# Reshaping a minibinder against a Rhodobacterales metal-binding protein

The target is a metal-binding protein from Rhodobacterales bacteria, and the sequence used here may be a single domain of it.

Target sequence: MRPEKGDAVISVCANCEGGVALYEALGALVGDEPLRLVPCMNACAQGGALAIREPGREAYLFGGVSAAMAPDLVTFLRLYRAAPKGRIEDARPMGALRHCLIGRIPA

The starting design is a 65-residue minibinder: DRENALFVEERRQGDKTYTFIATPESDETVIITIAVPGGSLSVRVKKKNAREAVDNFFEDLIPPQ

The site spans several target strands and their neighboring loops. Target Ala51, Ala59, Leu61, Ile102 and Ile105 provide a hydrophobic surface, accompanied by the charged target Arg36 and Arg53 and a loop carrying target Met41 and Asn42. The binder meets this site with its own strands, a helix and a short tail. Below, target residues are always marked as such, and all others belong to the binder.

Structures and outcomes alike are computed rather than measured, so real binding may differ.

## The strand and helix beside the target loop

The first design makes the replacement Val45Ser, and computed binding goes down sharply. Val45, on the fourth strand, rests against target Asn42. With serine there, the binder cannot be placed reliably on the target, so there are no new contacts to interpret. Valine suits strands well, and a small polar residue may undermine both the fold and its packing. The starting design remains the parent sequence, the best so far and the basis for the next design.

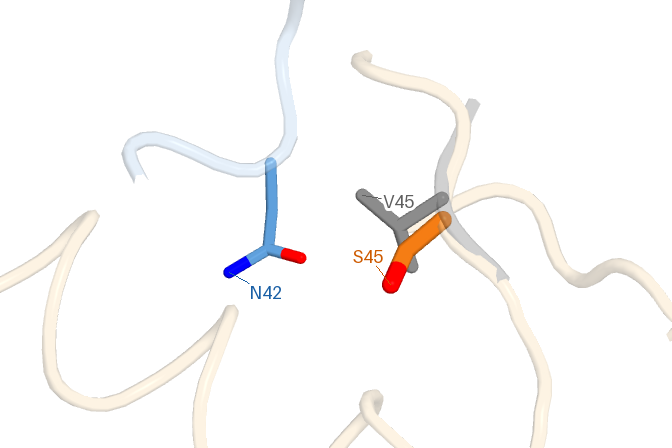
Val45Ser near target Asn42, with the variant laid onto the parent's pose, the old side chain in gray, the new one in orange and the target in blue. These views use one predicted model apiece and draw its polar contacts as dashes; the discussion ignores those that don't recur across predictions.

On the helix, Asn56Tyr leaves computed binding about the same. Asparagine donates a hydrogen bond to the backbone of target Cys40, whereas tyrosine lies against target Val38 and Met41. Meanwhile, Val43 loses contact with target Ala43, and Ala53 with target Asn42. The new packing may simply offset what is lost, and Asn56 stays.

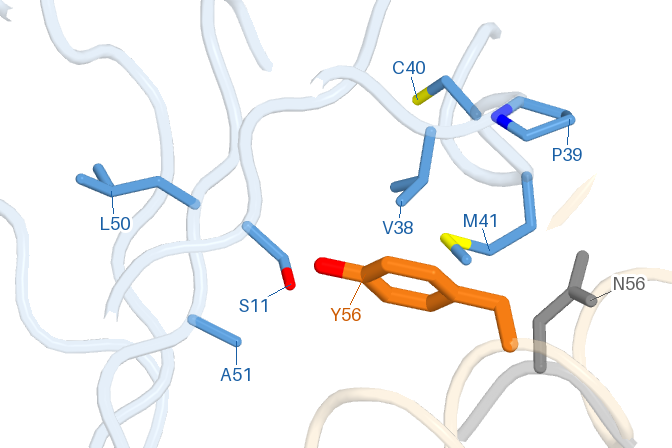
Asn56Tyr among target residues including Val38, Cys40 and Met41.

## A binder loop and the face of the helix

Pro37Lys is predicted to strengthen binding. This loop position only grazes target Pro106 with either side chain, so the contacts do not explain the gain. Removing proline's backbone constraint might let the loop settle more comfortably. Lys37 enters the parent sequence.

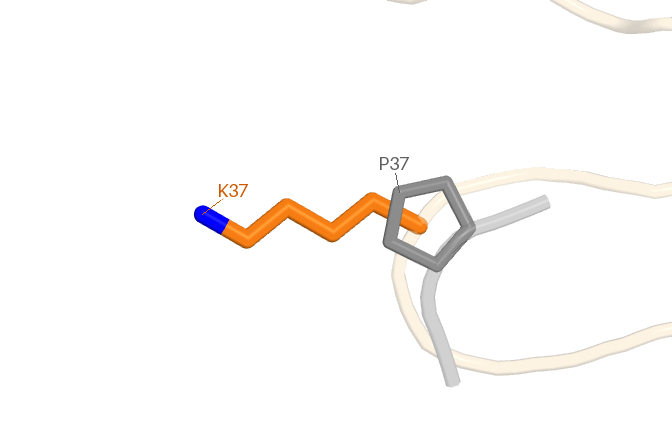
Pro37Lys, with no target residue near enough to be drawn.

The helix replacement Phe57Leu is favored by the calculation and is carried forward. In the parent sequence, phenylalanine just brushes target Met41, Asn42 and Leu61, and leucine makes similarly light contact with target Met41 and Leu61. More happens around it: Val43 now meets target Ile102, Asp60 meets target Met41 and Ile62 meets target Ile105, although Pro64 leaves target Glu54. A smaller hydrophobic side chain may allow its neighbors to sit closer to the target.

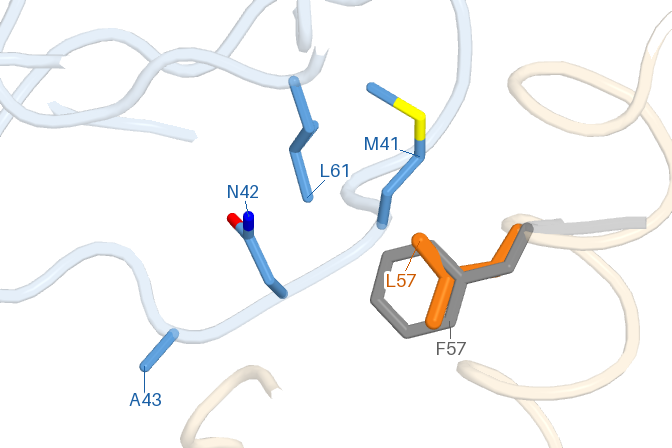
Phe57Leu beside target Met41, Asn42, Ala43 and Leu61.

With Asn56Lys, computed binding falls steeply, and the replacement is discarded. Asn56 hydrogen-bonds to the backbone of target Cys40 and leans on target Met41, while lysine only skims that stretch. Val43 also loses target Leu61, and binder Leu61 loses target Ala51. Tyrosine gives up the same hydrogen bond at no evident cost, so the likelier problem is that lysine brings a positive charge and no compensating packing.

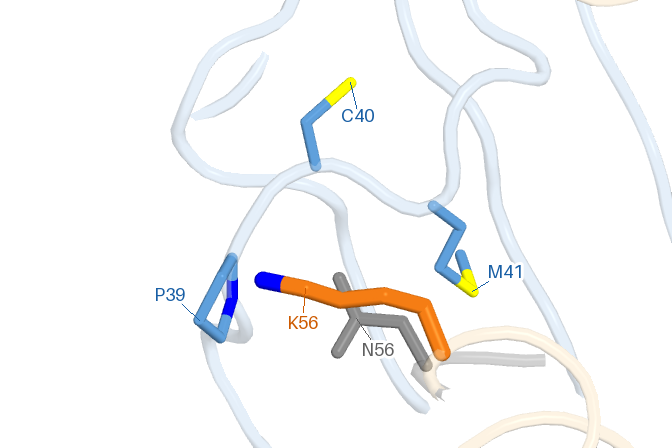
Asn56Lys next to target Pro39, Cys40 and Met41.

## The hydrophobic surface of the target strands

Leu61Asp is strongly disfavored by the calculation. Near the end of the helix, binder Leu61 nestles among target Ala51, Ala59, Leu61 and Ile105. The aspartate design yields no dependable bound arrangement. Burying a carboxylate among these side chains would strip it of water without offering a polar partner, a plausible reason for the loss. The parent sequence keeps leucine.

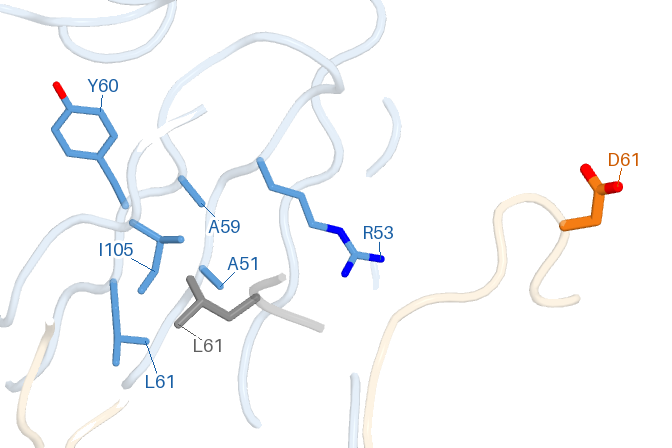
Leu61Asp laid onto the parent's pose, with target residues including Ala51, Ala59, Leu61 and Ile105.

Together, Ser40Thr and Leu41Phe on the fourth strand are predicted to weaken binding greatly. Ser40 has a glancing contact with target Arg104 that threonine does not maintain. Leu41 lies across target Leu61, Gly103, Arg104 and Ile105, and phenylalanine exchanges target Leu61 for target Ile102. Ile34 loses target Ile105 and Val43 loses target Leu61, although Pro63 gains target Ile105. The rigid ring may displace its neighbors, but its effect cannot be separated from that of threonine. Neither replacement is kept.

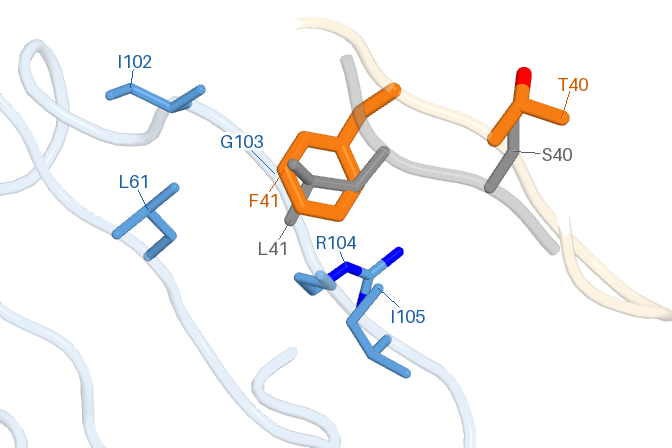
Ser40Thr and Leu41Phe with target Leu61, Ile102, Gly103, Arg104 and Ile105.

## The end of the helix and the target arginines

Asp60Leu makes computed binding go up and joins the parent sequence. Aspartate sits against target Ser11, Val38 and Met41, with a backbone hydrogen bond to target Arg53. Leucine instead contacts target Met41 and Ala51. Next door, Glu59 forms salt bridges with target Arg36 and Arg53, and Pro63 reaches target Glu54. Some packing is given up, as Val43 leaves target Leu61 and binder Leu61 leaves target Ala51 and Leu61. The gain may come from taking a charge out of largely nonpolar surroundings while a neighbor engages the arginines.

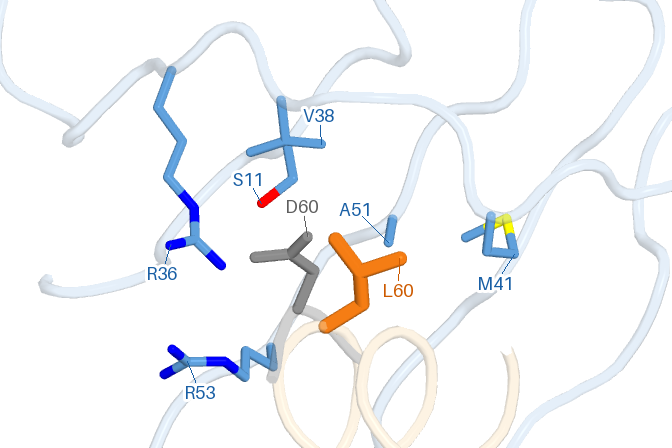
Asp60Leu amid target Ser11, Arg36, Val38, Met41, Ala51 and Arg53.

Glu59Phe is predicted to weaken binding, so Glu59 remains. The backbone hydrogen bond to target Arg53 survives, as it needs no particular side chain, but the salt bridges give way to a ring resting on target Arg36. A bulky aromatic group may suit this charged edge poorly, though this design does not distinguish the cost of adding the ring from that of removing the charge.

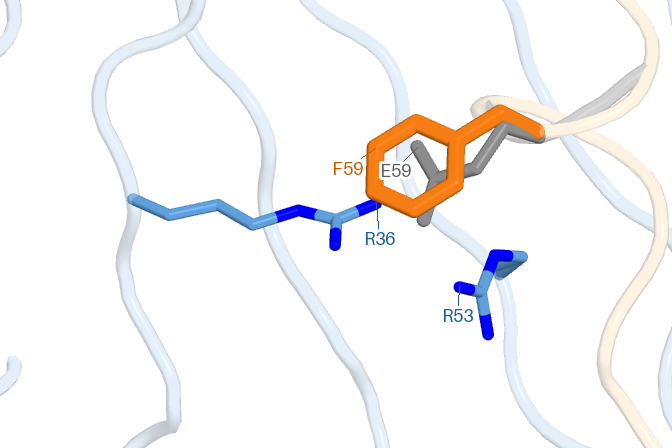
Glu59Phe facing target Arg36 and Arg53.

When the replacement is Leu61Val, computed binding goes down by a large margin. In this parent sequence, leucine touches target Ala59, while valine touches target Leu61. The surrounding interface shifts: Leu60 gains target Val38 and Pro63 gains target Ala59 and Ile105, but Val36 loses target Pro106, Leu41 loses target Arg104, and Glu59 loses its salt bridge to target Arg36. Hydrophobicity alone therefore seems insufficient. Valine is shorter and branches next to the backbone, which also suits a helix less well. Binder Leu61 is retained.

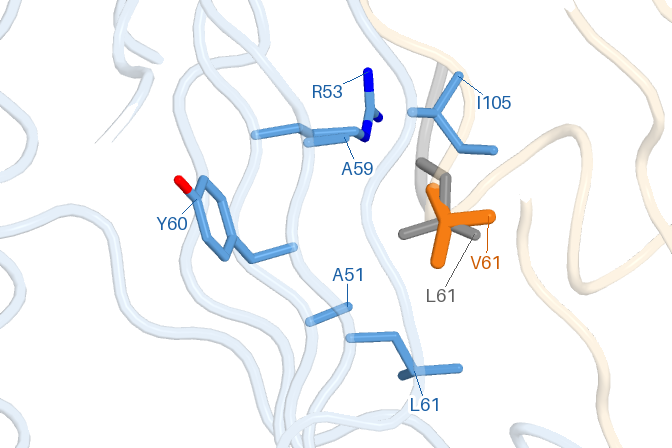
Leu61Val with target residues including Ala59, Leu61 and Ile105.

Leu60Ala makes little difference to predicted binding. Leucine's packing against target Met41 and Ala51 dwindles to faint contact, but Val43 picks up target Leu61, Asn56 picks up target Pro39 and binder Leu61 picks up target Ala51. That alanine does about as well suggests the earlier gain here owes more to removing aspartate than to adding bulk. The parent sequence keeps Leu60.

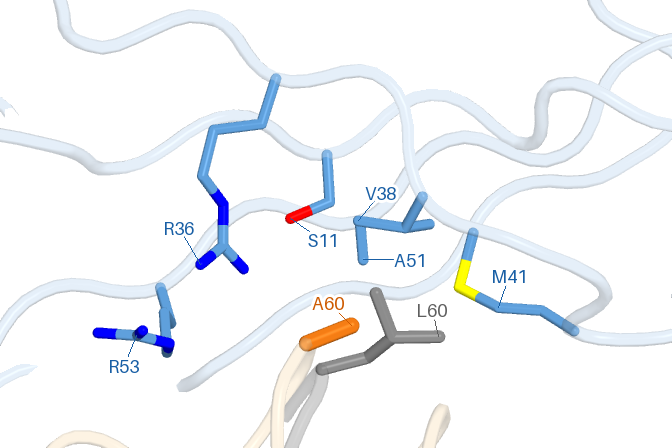
Leu60Ala near target residues including Ser11, Met41, Ala51 and Arg53.

## The fourth strand against the target's last strand

The calculation strongly disfavors the pair Leu41Phe and Leu61Ile. Phenylalanine keeps leucine's contacts with target Leu61, Gly103 and Ile105, but trades target Arg104 for target Ile102. On the helix, position 61 moves from target Ala59 to target Leu61 and Ile105. Leu60 gains target Val38, while Lys16 loses target Ala107, Ile34 loses target Ile105 and Glu59 loses its salt bridge to target Arg53. Either replacement could be responsible: both Phe41 designs lose the Ile34 contact, and isoleucine branches as valine does. The parent sequence is unchanged.

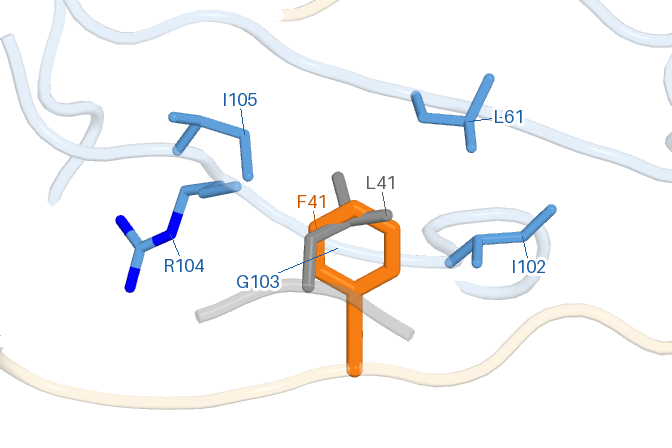
Leu41Phe against target Leu61, Ile102, Gly103, Arg104 and Ile105.

Combining Asp1Ser with Leu41Met is predicted to strengthen binding, and both are carried forward. Position 1 has no lasting contact with the target before or after. Binder Met41 covers the same residues as leucine, namely target Leu61, Gly103, Arg104 and Ile105. Elsewhere, Val36 gains target Ile105 and Asn49 loses target Asn42. Flexible, unbranched methionine may follow this surface more closely, but the change at the amino terminus could contribute too, so the credit belongs to the pair.

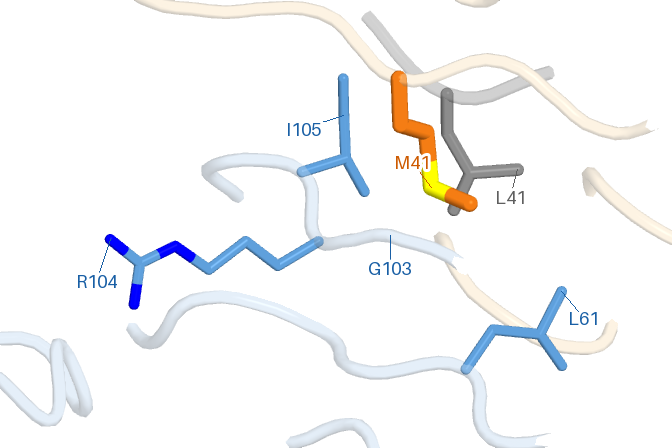
Leu41Met against target Leu61, Ile102, Gly103, Arg104 and Ile105.

## The tail and the polar rim

In the tail, Pro64Gly lowers computed binding and is not adopted. Proline lightly touches target Arg53 and Pro55, and glycine retains only a slight contact with target Arg53. Such marginal contacts explain little. Glycine allows much more backbone motion than proline, so ordering the tail against the target may become more costly.

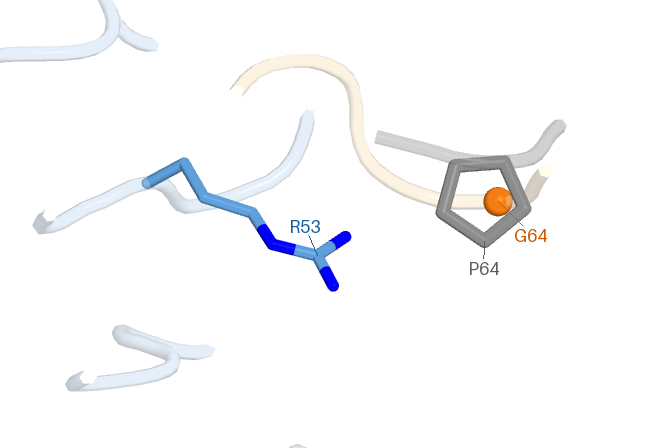
Pro64Gly beside target Arg53.

Computed binding holds roughly steady with Asn56His. In the current parent sequence, Asn56 hydrogen-bonds to target Asn42, and histidine does the same. Its ring nitrogens can stand in for the amide and, unlike lysine, it is mostly uncharged at neutral pH, which may be why it is tolerated. Asn56 stays in place.

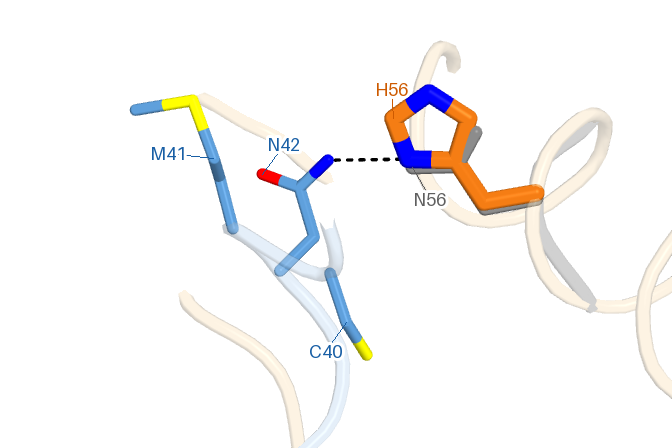
Asn56His alongside target Cys40, Met41 and Asn42.

A design carrying Tyr18Phe and Pro63Phe sends computed binding far down, and neither is kept. On the second strand, Tyr18 grazes target Pro106 and Ala107, whereas Phe18 presses on target Ile105. In the tail, Pro63 fits against target Arg53, Glu54, Pro55 and Ala107, whereas Phe63 offers only a backbone hydrogen bond to target Arg53.

Nearby, binder Leu61 gains target Ile105, and hydrogen bonds appear from the Ile62 backbone to target Arg53 and from Gln65 to target Arg36. However, Lys16 loses its packing with target Ala107, Val36 loses target Ile105 and Glu59 loses its salt bridge to target Arg36. Loss of the proline's close fit is a plausible cause, although Tyr18Phe cannot be ruled out.

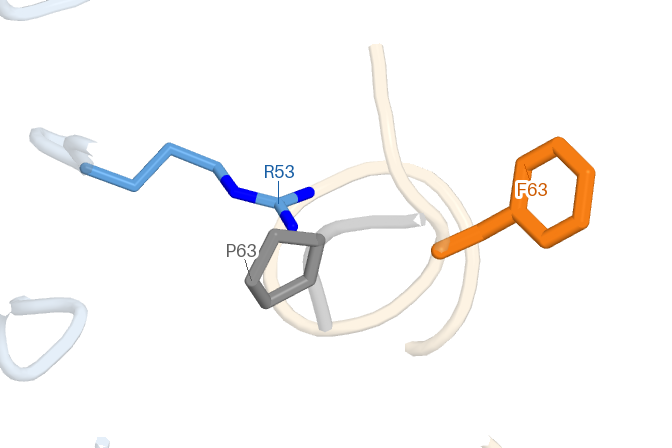
Pro63Phe near target Arg53, with the parent binder laid onto the new pose.

The helix replacements Asn49Tyr and Glu59Gln together are neither favored nor disfavored by the calculation. Tyrosine turns a passing contact with target Asn42 into packing against target Met41 and Asn42. Glutamine keeps the backbone hydrogen bond to target Arg53 but cannot form the salt bridges. Packing is also lost between Lys16 and target Ala107, and between Leu60 and target Met41. Gains and losses may cancel, or each may be small. The parent sequence stands.

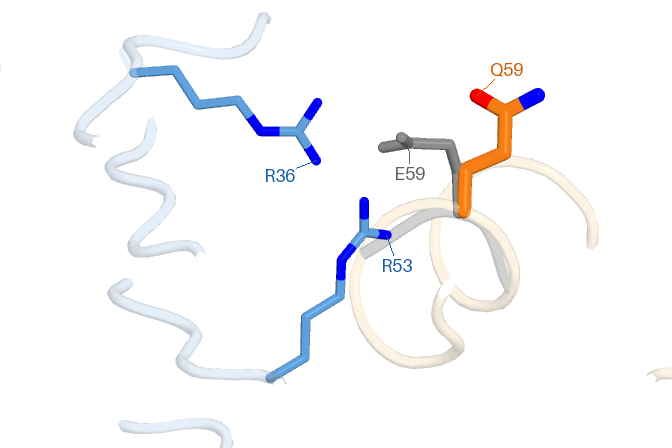
Glu59Gln with target Arg36 and Arg53.

Glu52Lys with Glu59Ile, also on the helix, leaves predicted binding essentially level. Glu52 scarcely reaches target Asn42, and lysine has no consistent target contact. Isoleucine gives up the salt bridges while preserving the backbone hydrogen bond to target Arg53, which the Ile62 backbone now engages as well. Like the glutamine design, this suggests that the salt bridges are dispensable, though in each case the accompanying replacement could mask a cost. Neither change is adopted.

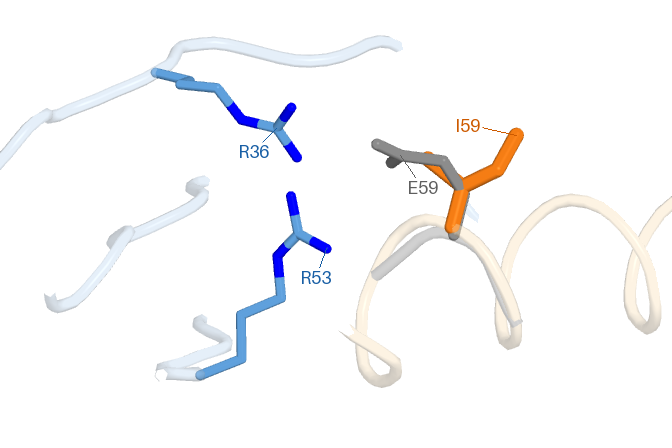
Glu59Ile opposite target Arg36 and Arg53.

## The whole interface

The best design overall carries Asp1Ser, Pro37Lys, Leu41Met, Phe57Leu and Asp60Leu. Its computed binding is far above that of the starting design, and its interface is predicted with confidence.

Final sequence: SRENALFVEERRQGDKTYTFIATPESDETVIITIAVKGGSMSVRVKKKNAREAVDNLFELLIPPQ

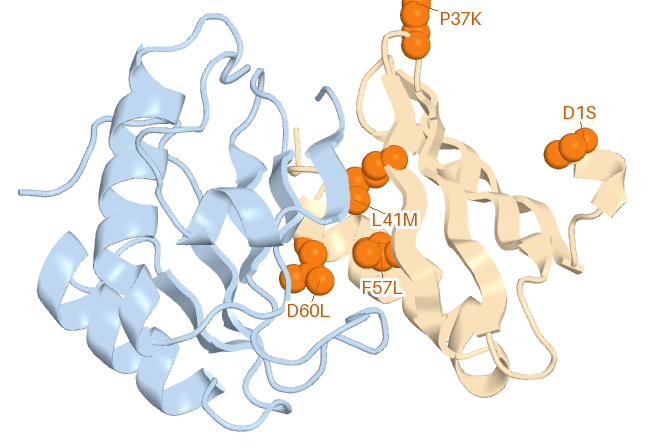
The final complex, with the target in pale blue, the binder in pale orange and the side chains that differ from the start as orange spheres.

The predictions favor a binder that covers the target's strands with well-fitting aliphatic side chains. Ile34 and Val36 lie on target Ile105, Val43 lies on target Leu61, and binder Met41 spans both. Methionine or leucine suits position 41, while phenylalanine, tried only in pairs, appears in strongly disfavored designs. Position 45 favors valine over serine. On the helix, the predictions favor leucine over phenylalanine at 57, leucine or alanine over aspartate at 60, and leucine at 61, where a charged or shorter, branched residue is best avoided.

The rim is more permissive in the calculation. Position 56 accepts asparagine, histidine or tyrosine, but not lysine. At 59, the backbone hydrogen bond to target Arg53 persists with every side chain tried; glutamate adds salt bridges, glutamine and isoleucine are tolerated in their pairings, and phenylalanine is disfavored. Lys16 and Pro63 contact the target's terminal Ala107. Finally, the predictions favor lysine over proline at loop position 37 but favor keeping the tail prolines, with direct evidence for Pro64 and only paired evidence for Pro63.